# Editing a minibinder against a Flavobacteriales lipoprotein

The target is a lipoprotein from Flavobacteriales, possibly a single domain of it.

Target sequence: MFMKENSLILIFAIFLGLTLNSCDRISENYRKEKEIENYTSPYKGLWTGNYSGNENGTLKIEVFKAGNLEIVRTLNNSQYSETFYGTITDYGAFNSTKSQSSGFTILGNLLSQNNTDPSGTWNKNNEAGTWQLKKQ

Starting binder: DEELREMLDKAFLRVRFRIRERRKNGGDDDDDAAAEEEILQKLWQIVRKAYKSGNESLLLMIITPLQALAQ

Predicted starting complex, target first:
């Protein structure tokens, strides 16, 4: 009689193993979906400031929830303005920020050091300089 | 309008997470991830231009390819 009960215990253990694996897989997928839905770039918001050097102007950068960027550059003492795009990493580094119309590229990161506003470099063809941005 | 913006934000998030996971795997997956990143950047430009011009039909059309990239 105990030998048949050992067979039932083995079948029960196999059944439990199958159900536990299914629950783990469902819980992992649910957890991943919630992580994605709750993610927001730490840099989300509106950043405004200036760039200077061989050329001077203003910058307005909107950082979206997913880390995508919309960048508006305006040349000082001019009606020239352009809008171009890029991304920012989770660690605040600019990525793919080159304007296809002008070649203007923003380099660096939005990390703040010692309560100073973030700053970095820019280049455009044969021109270069620095930028500074403040989160609004 | 706000609902559409949230759908697009989530779709871009899903694609960015998938590209990040492919870069962790390395190798041949890095080449595929670079191509997908380029496509994602072009779609983002289209989305922003369509949003600013009020072209909701184009925004709705972009959701389908974004969801395909997130698979």
């Amino acid at each position: 009689m105990f030998m048949k009960e050992n067979s039932l215990i083995l079948i029960f253990a196999i059944f439990l193993g199958l159900t536990l694996n299914s629950c783990d897989r469902i819980s992992e997928n649910y957890r991943k979906e919630k992580e994605i839905e709750n993610y927001t770039s730490p840099y989300k918001g509106l950043w405004t400031g200036n760039y200077s050097g061989n050329e001077n102007g203003t910058l307005k950068i909107e950082v979206f929830k997913a880390g995508n960027l919309e960048i508006v550059r305006t040349l000082n003492n001019s009606q020239y303005s352009e809008t171009f795009y890029g991304t920012i990493t989770d660690y605040g580094a600019f990525n793919s920020t080159k304007s296809q119309s002008s070649g203007f590229t923003i380099l660096g990161n939005l990390l703040s050091q010692n309560n100073t506003d973030p700053s970095g470099t820019w280049n455009k063809n044969n021109e270069a300089g620095t930028w500074q941005l403040k989160k609004q | 309008d706000e609902e559409l913006r949230e759908m697009l934000d989530k779709a871009f998030l899903r694609v960015r997470f998938r590209i990040r996971e492919r870069r962790k795997n390395g190798g041949d997956d890095d080449d595929d991830a670079a191509a997908e990143e380029e496509i994602l950047q072009k779609l983002w430009q289209i989305v922003r231009k369509a949003y600013k011009s009020g072209n909701e039909s184009l925004l709705l059309m972009i959701i389908t390819p974004l969801q395909a990239l997130a698979q």

All structures and binding outcomes here are computed predictions, with no affinity measurements behind them.

## 1. Position 13

The first candidate changed leucine 13 to phenylalanine. In the binder's first helix, Leu13 packed against target Ile36, Tyr39, Lys65 and Ala66. Predicted affinity decreased sharply, and no reliable pose emerged. The ring was probably too bulky for the space among those residues.

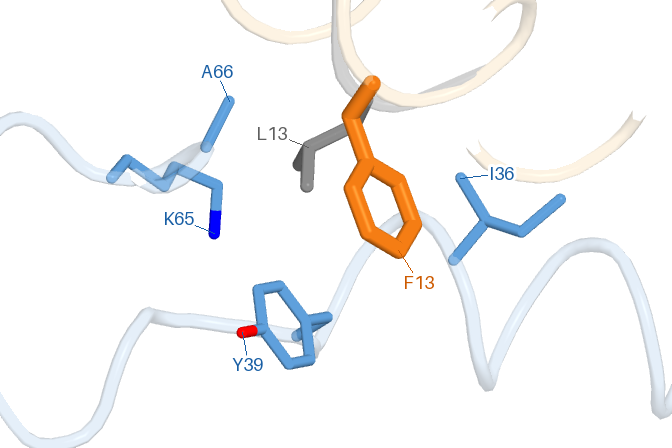
Leucine 13 to phenylalanine, overlaid on the earlier pose, with the old side chain gray, the new one orange, and target Ile36, Tyr39, Lys65 and Ala66 blue. Only one of the repeated predictions is pictured each time, with dashes for its possible hydrogen bonds; the discussion ignores those that don't recur across predictions.

## 2. Position 20

Next came arginine 20 to tyrosine, at a first-helix residue that formed a salt bridge with target Asp90. The candidate scored below the starting design. Its placement was uncertain, but a neutral tyrosine cannot pair charges with aspartate, which likely explains the loss.

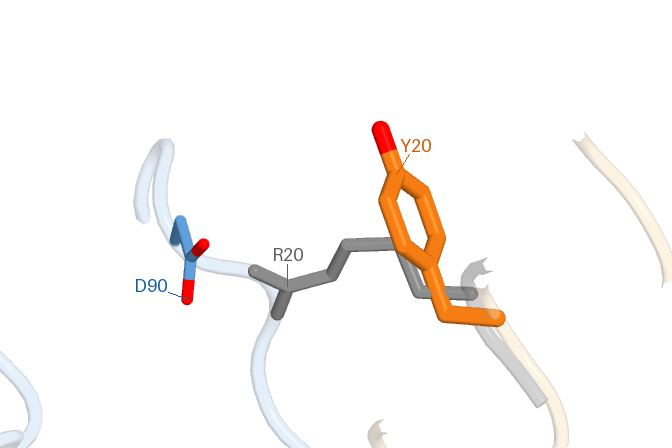
Arginine 20 to tyrosine, overlaid on the earlier pose near target Asp90.

## 3. Positions 9 and 10

This candidate combined aspartate 9 to glutamate with lysine 10 to leucine, both in the first helix. Asp9 rested against target Lys65, while Lys10 had no lasting contact. Computed binding went up, making this the running best.

The pose shifted: Glu9 only grazed target Phe64, Lys65 and Ala66, Leu10 packed against target Glu37, and binder Arg14 gained a salt bridge to that same glutamate. The added packing and charge pairing may have helped, though neither edit was tested alone.

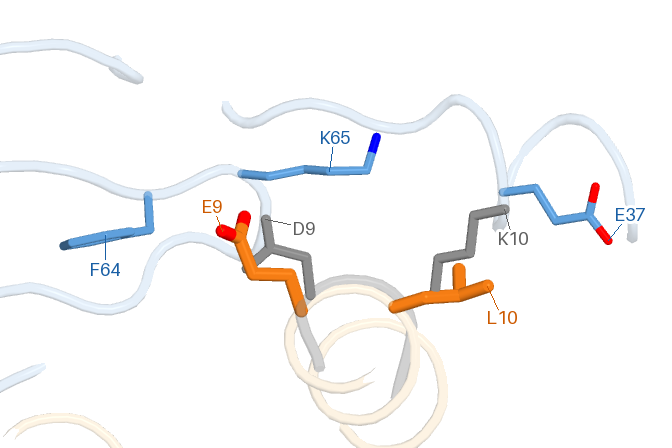
Aspartate 9 to glutamate and lysine 10 to leucine, with target Glu37, Phe64 and Lys65.

## 4. Positions 12 and 38

Phenylalanine 12 to leucine was paired with glutamate 38 to alanine. Phe12, in the first helix, brushed target Asn68; Glu38, in the second, made no steady contact. The pair scored far below the running best and could not be placed with confidence. Such sparse contacts do not explain the drop.

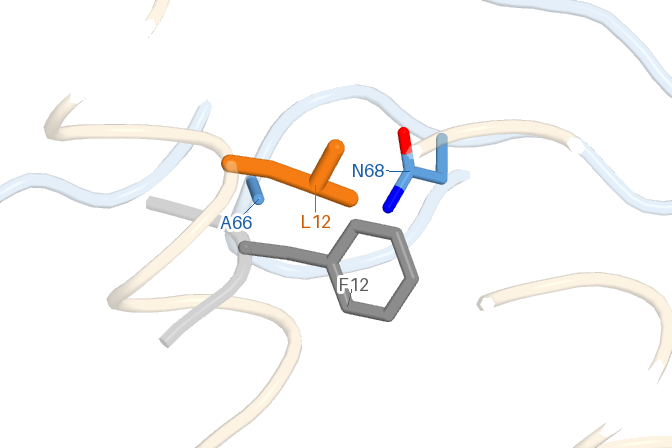
Phenylalanine 12 to leucine, overlaid on the earlier pose near target Ala66 and Asn68.

## 5. Positions 9 and 13

Here glutamate 9 to glutamine accompanied leucine 13 to phenylalanine. Glu9 lightly touched target Phe64, Lys65 and Ala66, and Leu13 sat against Ile36, Tyr39 and Ala66. Computed binding fell steeply, leaving no dependable pose. Crowding by Phe13 was again plausible, and the effect of Gln9 could not be separated from it.

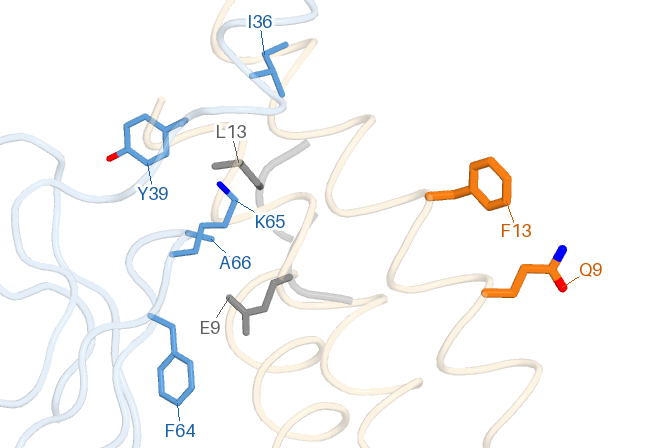
Leucine 13 to phenylalanine and glutamate 9 to glutamine, overlaid on the earlier pose near target Ile36, Tyr39 and Lys65.

## 6. Position 40

The edit leucine 40 to glutamine altered a second-helix residue with no persistent target contact. It was predicted to impair binding severely, and the model found no convincing pose. The contacts offer no explanation.

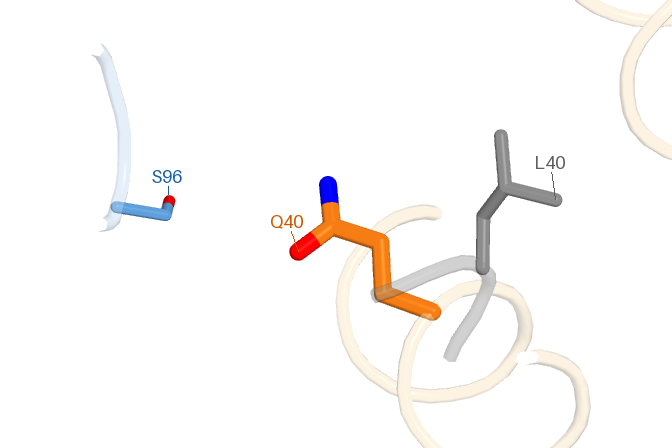
Leucine 40 to glutamine, overlaid on the earlier pose near target Ser96.

## 7. Positions 16 and 52

This candidate carried arginine 16 to glutamine and lysine 52 to glutamate. From the first helix, Arg16 packed on target Ala66, hydrogen-bonded to the backbone of Ala66 and Ile88, and formed a salt bridge with Asp90. From the second, Lys52 paired with target Glu70.

Predicted affinity decreased greatly, and the pose became unreliable. Both edits removed a positive charge facing an acid, and Glu52 could add repulsion, so either might have been responsible.

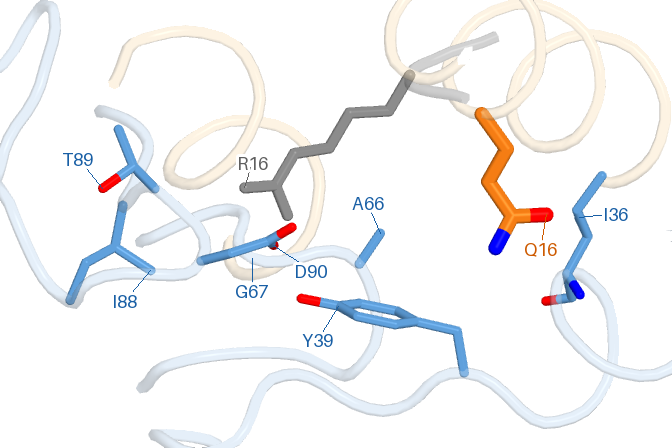
Arginine 16 to glutamine, overlaid on the earlier pose near target Ala66, Ile88 and Asp90.

## 8. Position 17

The edit phenylalanine 17 to alanine removed a first-helix ring that lay against target Ile36 and Tyr39. Computed binding went down. Ala17 still touched Ile36 but no longer reached Tyr39, suggesting that the ring supplied useful hydrophobic packing.

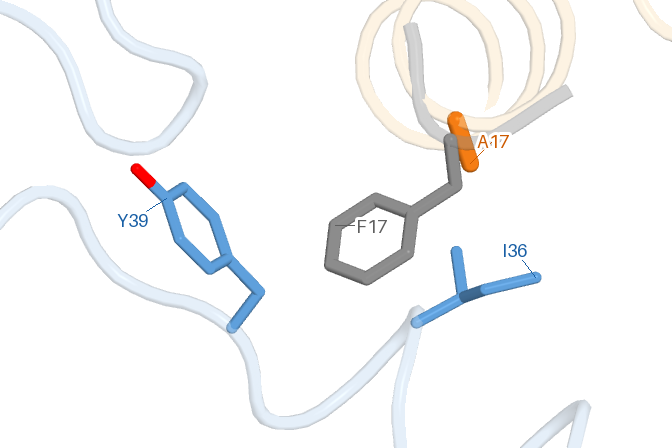
Phenylalanine 17 to alanine, with target Ile36 and Tyr39.

## 9. Positions 44 and 45

Two second-helix edits came together: tryptophan 44 to phenylalanine and glutamine 45 to lysine. Trp44 packed against target Phe64, Asn68 and Tyr85 and hydrogen-bonded to the Leu69 backbone, while Gln45 leaned on Tyr85. The candidate scored well below the running best, without a trustworthy pose. Losing tryptophan's contacts was a likely cause, although this pair alone could not establish that.

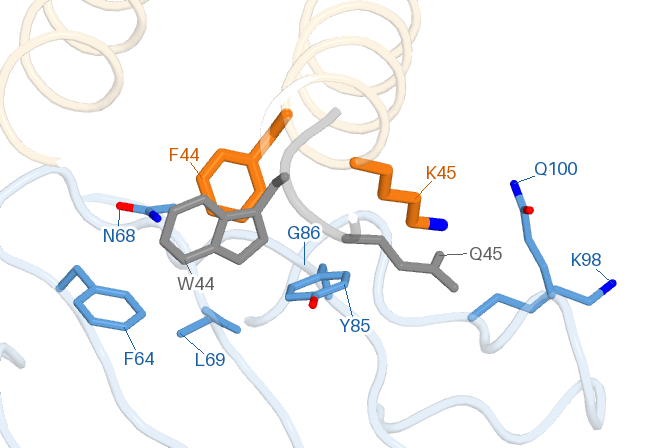
Tryptophan 44 to phenylalanine and glutamine 45 to lysine, with target Phe64, Asn68, Leu69 and Tyr85.

## 10. Position 44

Now tryptophan 44 to phenylalanine was tried alone, replacing the ring that met target Phe64, Asn68, Tyr85 and the Leu69 backbone. Predicted affinity decreased sharply, and the binder's position was again uncertain. This edit therefore sufficed for a large loss, probably because phenylalanine covers less surface and lacks the indole NH that donates a hydrogen bond.

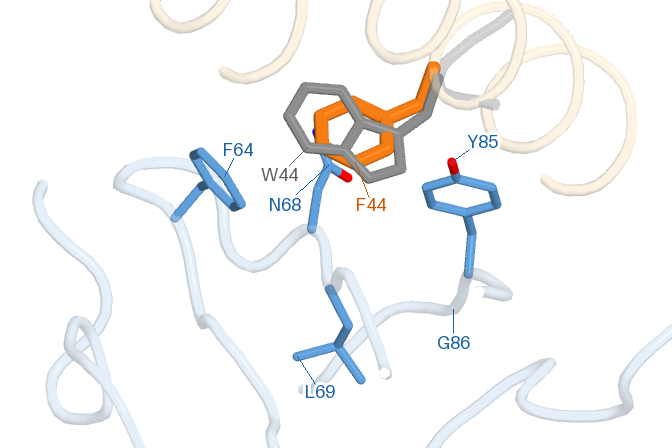
Tryptophan 44 to phenylalanine, overlaid on the earlier pose near target Phe64, Asn68, Leu69 and Tyr85.

## 11. Position 16

The edit arginine 16 to glutamate reversed the charge of the residue that engaged target Ala66, Ile88 and Asp90. Computed binding dropped a long way, and no credible pose remained. Glutamate would presumably repel Asp90, and it cannot donate arginine's hydrogen bonds to the target backbone.

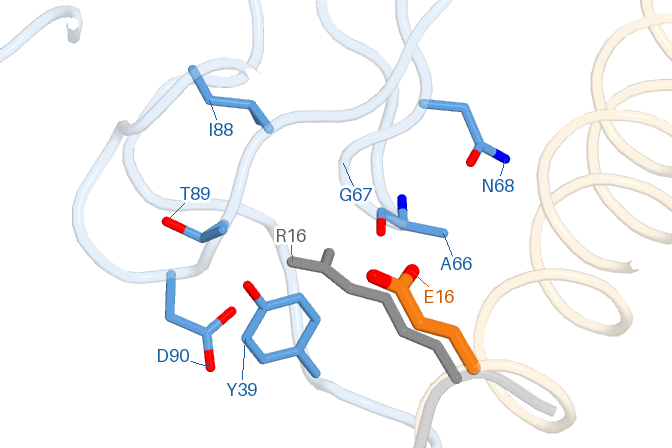
Arginine 16 to glutamate, overlaid on the earlier pose near target Ala66, Ile88 and Asp90.

## 12. Positions 16, 41 and 45

This candidate joined arginine 16 to lysine with two second-helix edits, glutamine 41 to valine and glutamine 45 to arginine. Arg16 contacted target Ala66, Ile88 and Asp90, Gln41 packed on Gly86, and Gln45 on Tyr85. Together the edits were predicted to improve binding greatly, and all three passed into the new running best.

In a shifted pose, Lys16 gave up the backbone hydrogen bonds but kept the Asp90 salt bridge and packed on target Tyr39. Val41 covered both Tyr85 and Gly86, and Arg45 stayed against Tyr85. Binder Glu37 gained a hydrogen bond to target Thr87, while binder Arg14 lost its bridge to target Glu37. Keeping the positive charge at 16 while adding nonpolar packing may explain the gain, but no single edit can take the credit.

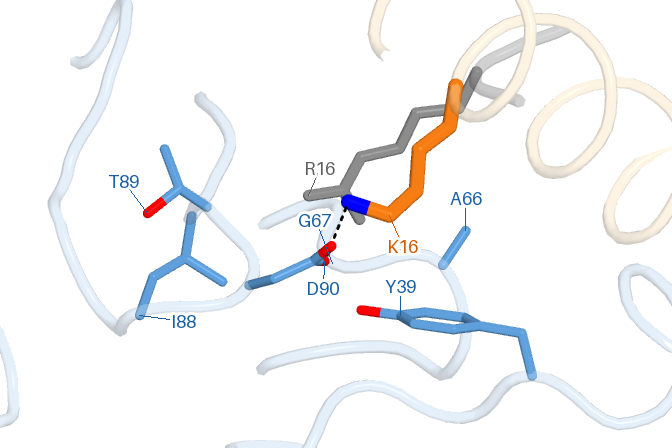
Arginine 16 to lysine, with target Tyr39, Ala66, Ile88 and Asp90.

## 13. Position 40

The edit leucine 40 to glutamine returned on the updated binder, where Leu40 just grazed target Asn68. Predicted affinity increased, and this candidate became the running best.

Gln40 hydrogen-bonded to Asn68, as one side-chain amide readily does with another. The same edit had scored far below the running best in candidate 6, so the intervening shift in pose may have brought this partner within reach. An edit's value can depend on the design that receives it.

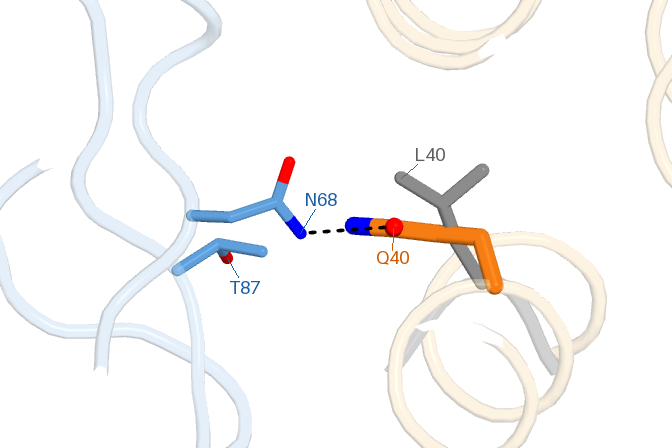
Leucine 40 to glutamine, with target Asn68 and Thr87.

## 14. Positions 12 and 65

Here phenylalanine 12 to leucine came with proline 65 to threonine. Phe12 skimmed target Ala66 and Asn68, and Pro65, in the binder's third helix, had no stable target contact. Computed binding went down steeply.

Leu12 kept the same light contacts and Thr65 made no steady ones, yet binder Val41 lost its packing on target Tyr85 and Gly86. One or both edits may have subtly altered how the helices sat together.

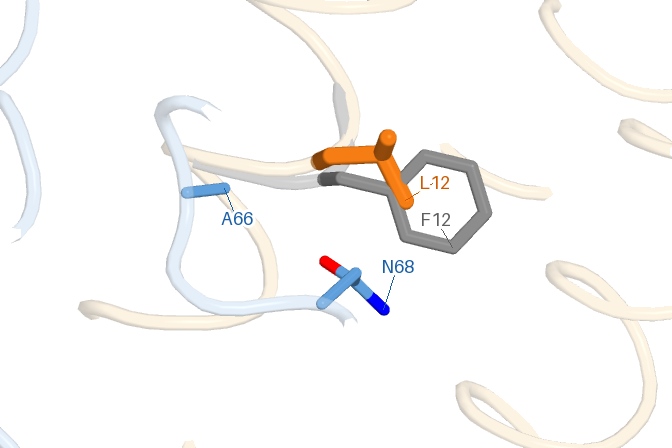
Phenylalanine 12 to leucine, with target Ala66 and Asn68.

## 15. Positions 12 and 44

This candidate combined phenylalanine 12 to leucine with tryptophan 44 to phenylalanine. Phe12 lay at the edge of target Ala66 and Asn68, while Trp44 held Phe64, Asn68, Tyr85 and the Leu69 backbone. The pair was predicted to impair binding heavily and yielded no reliable pose. Losing tryptophan could account for that, leaving Leu12's share unknown.

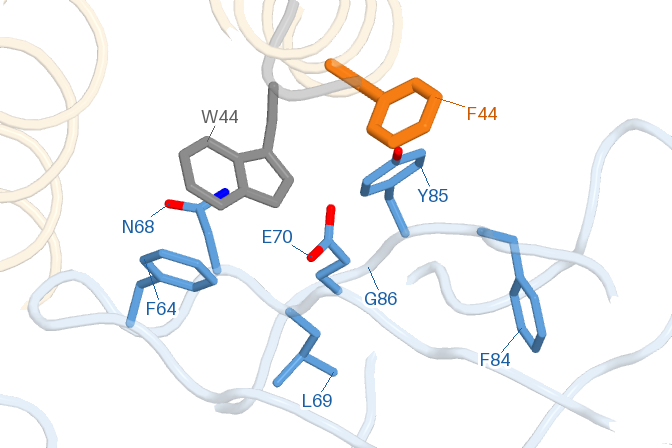
Tryptophan 44 to phenylalanine, overlaid on the earlier pose near target Phe64, Asn68, Leu69 and Tyr85.

## 16. Position 37

In the binder's second helix, glutamate 37 to threonine replaced a residue hydrogen-bonded to target Thr87. The candidate scored about level with the running best and was not kept. Thr37 only brushed target Thr87, Asn95 and Ser96, so the hydrogen bond apparently contributed little.

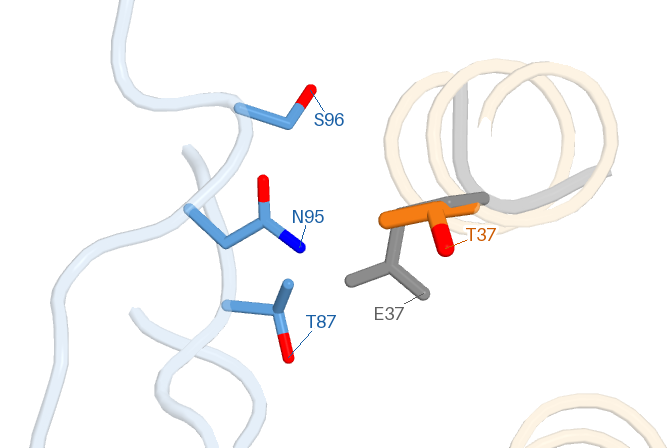
Binder glutamate 37 to threonine, with target Thr87, Asn95 and Ser96.

## 17. Position 32

The edit aspartate 32 to glutamine affected a second-helix residue with no regular target contact. Predicted affinity was essentially unchanged, and the running best stood. Gln32 also stayed clear of the target, which probably explains the indifference.

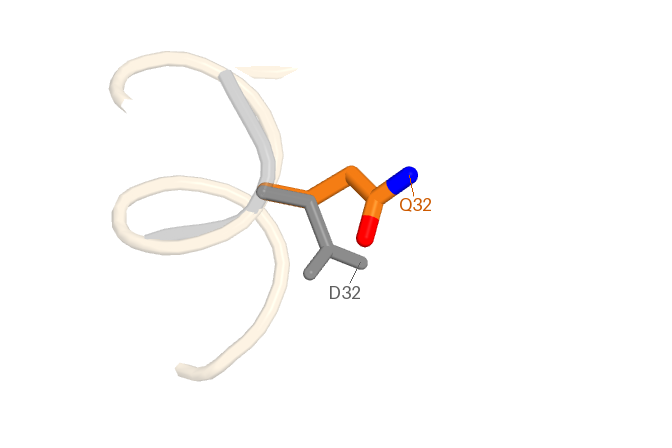
Aspartate 32 to glutamine, with no target residue close enough to draw.

## What this target wants from a binder

Candidate 13 was the best overall and scored far above the start, with a confidently modelled interface. It carried Glu9, Leu10, Lys16, Gln40, Val41 and Arg45.

Final binder: DEELREMLELAFLRVKFRIRERRKNGGDDDDDAAAEEEIQVKLWRIVRKAYKSGNESLLLMIITPLQALAQ

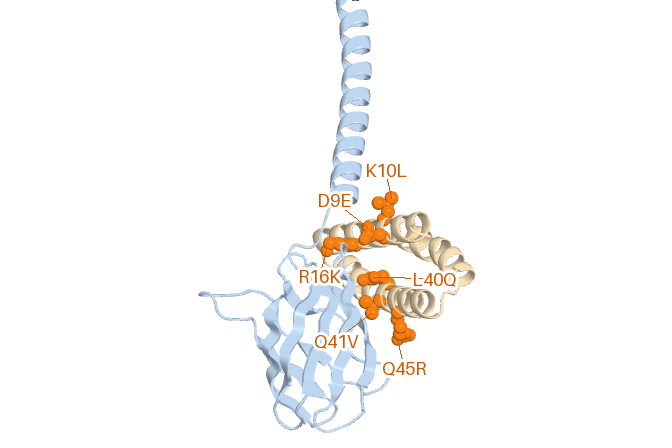
The final complex, with the target pale blue, the binder pale orange, and side chains that differ from the start as orange spheres.

On the binder's first helix, the predictions favor leucine at 13 and a large hydrophobic ring at 17, packed around target Tyr39. They also favor positive charges at 16 and 20, facing target Asp90. Glu9 and Leu10 helped as a pair.

On the second helix, they favor tryptophan at 44, which combines packing on target Phe64, Asn68 and Tyr85 with a hydrogen bond to the Leu69 backbone. Val41 and Arg45 against Tyr85 were favored as a group with Lys16, and Gln40 only once those were present. Binder Arg48 and Lys52 paired with target Glu70, and Arg14 with target Glu33, though none was edited alone. Binder positions 32 and 37 tolerated the edits tried.

The predictions argue against phenylalanine at 13 or 44, alanine at 17, and removing the positive charges that face target acids. Leucine at 12 also deserves caution: it was never isolated, but every candidate carrying it scored far below the running best.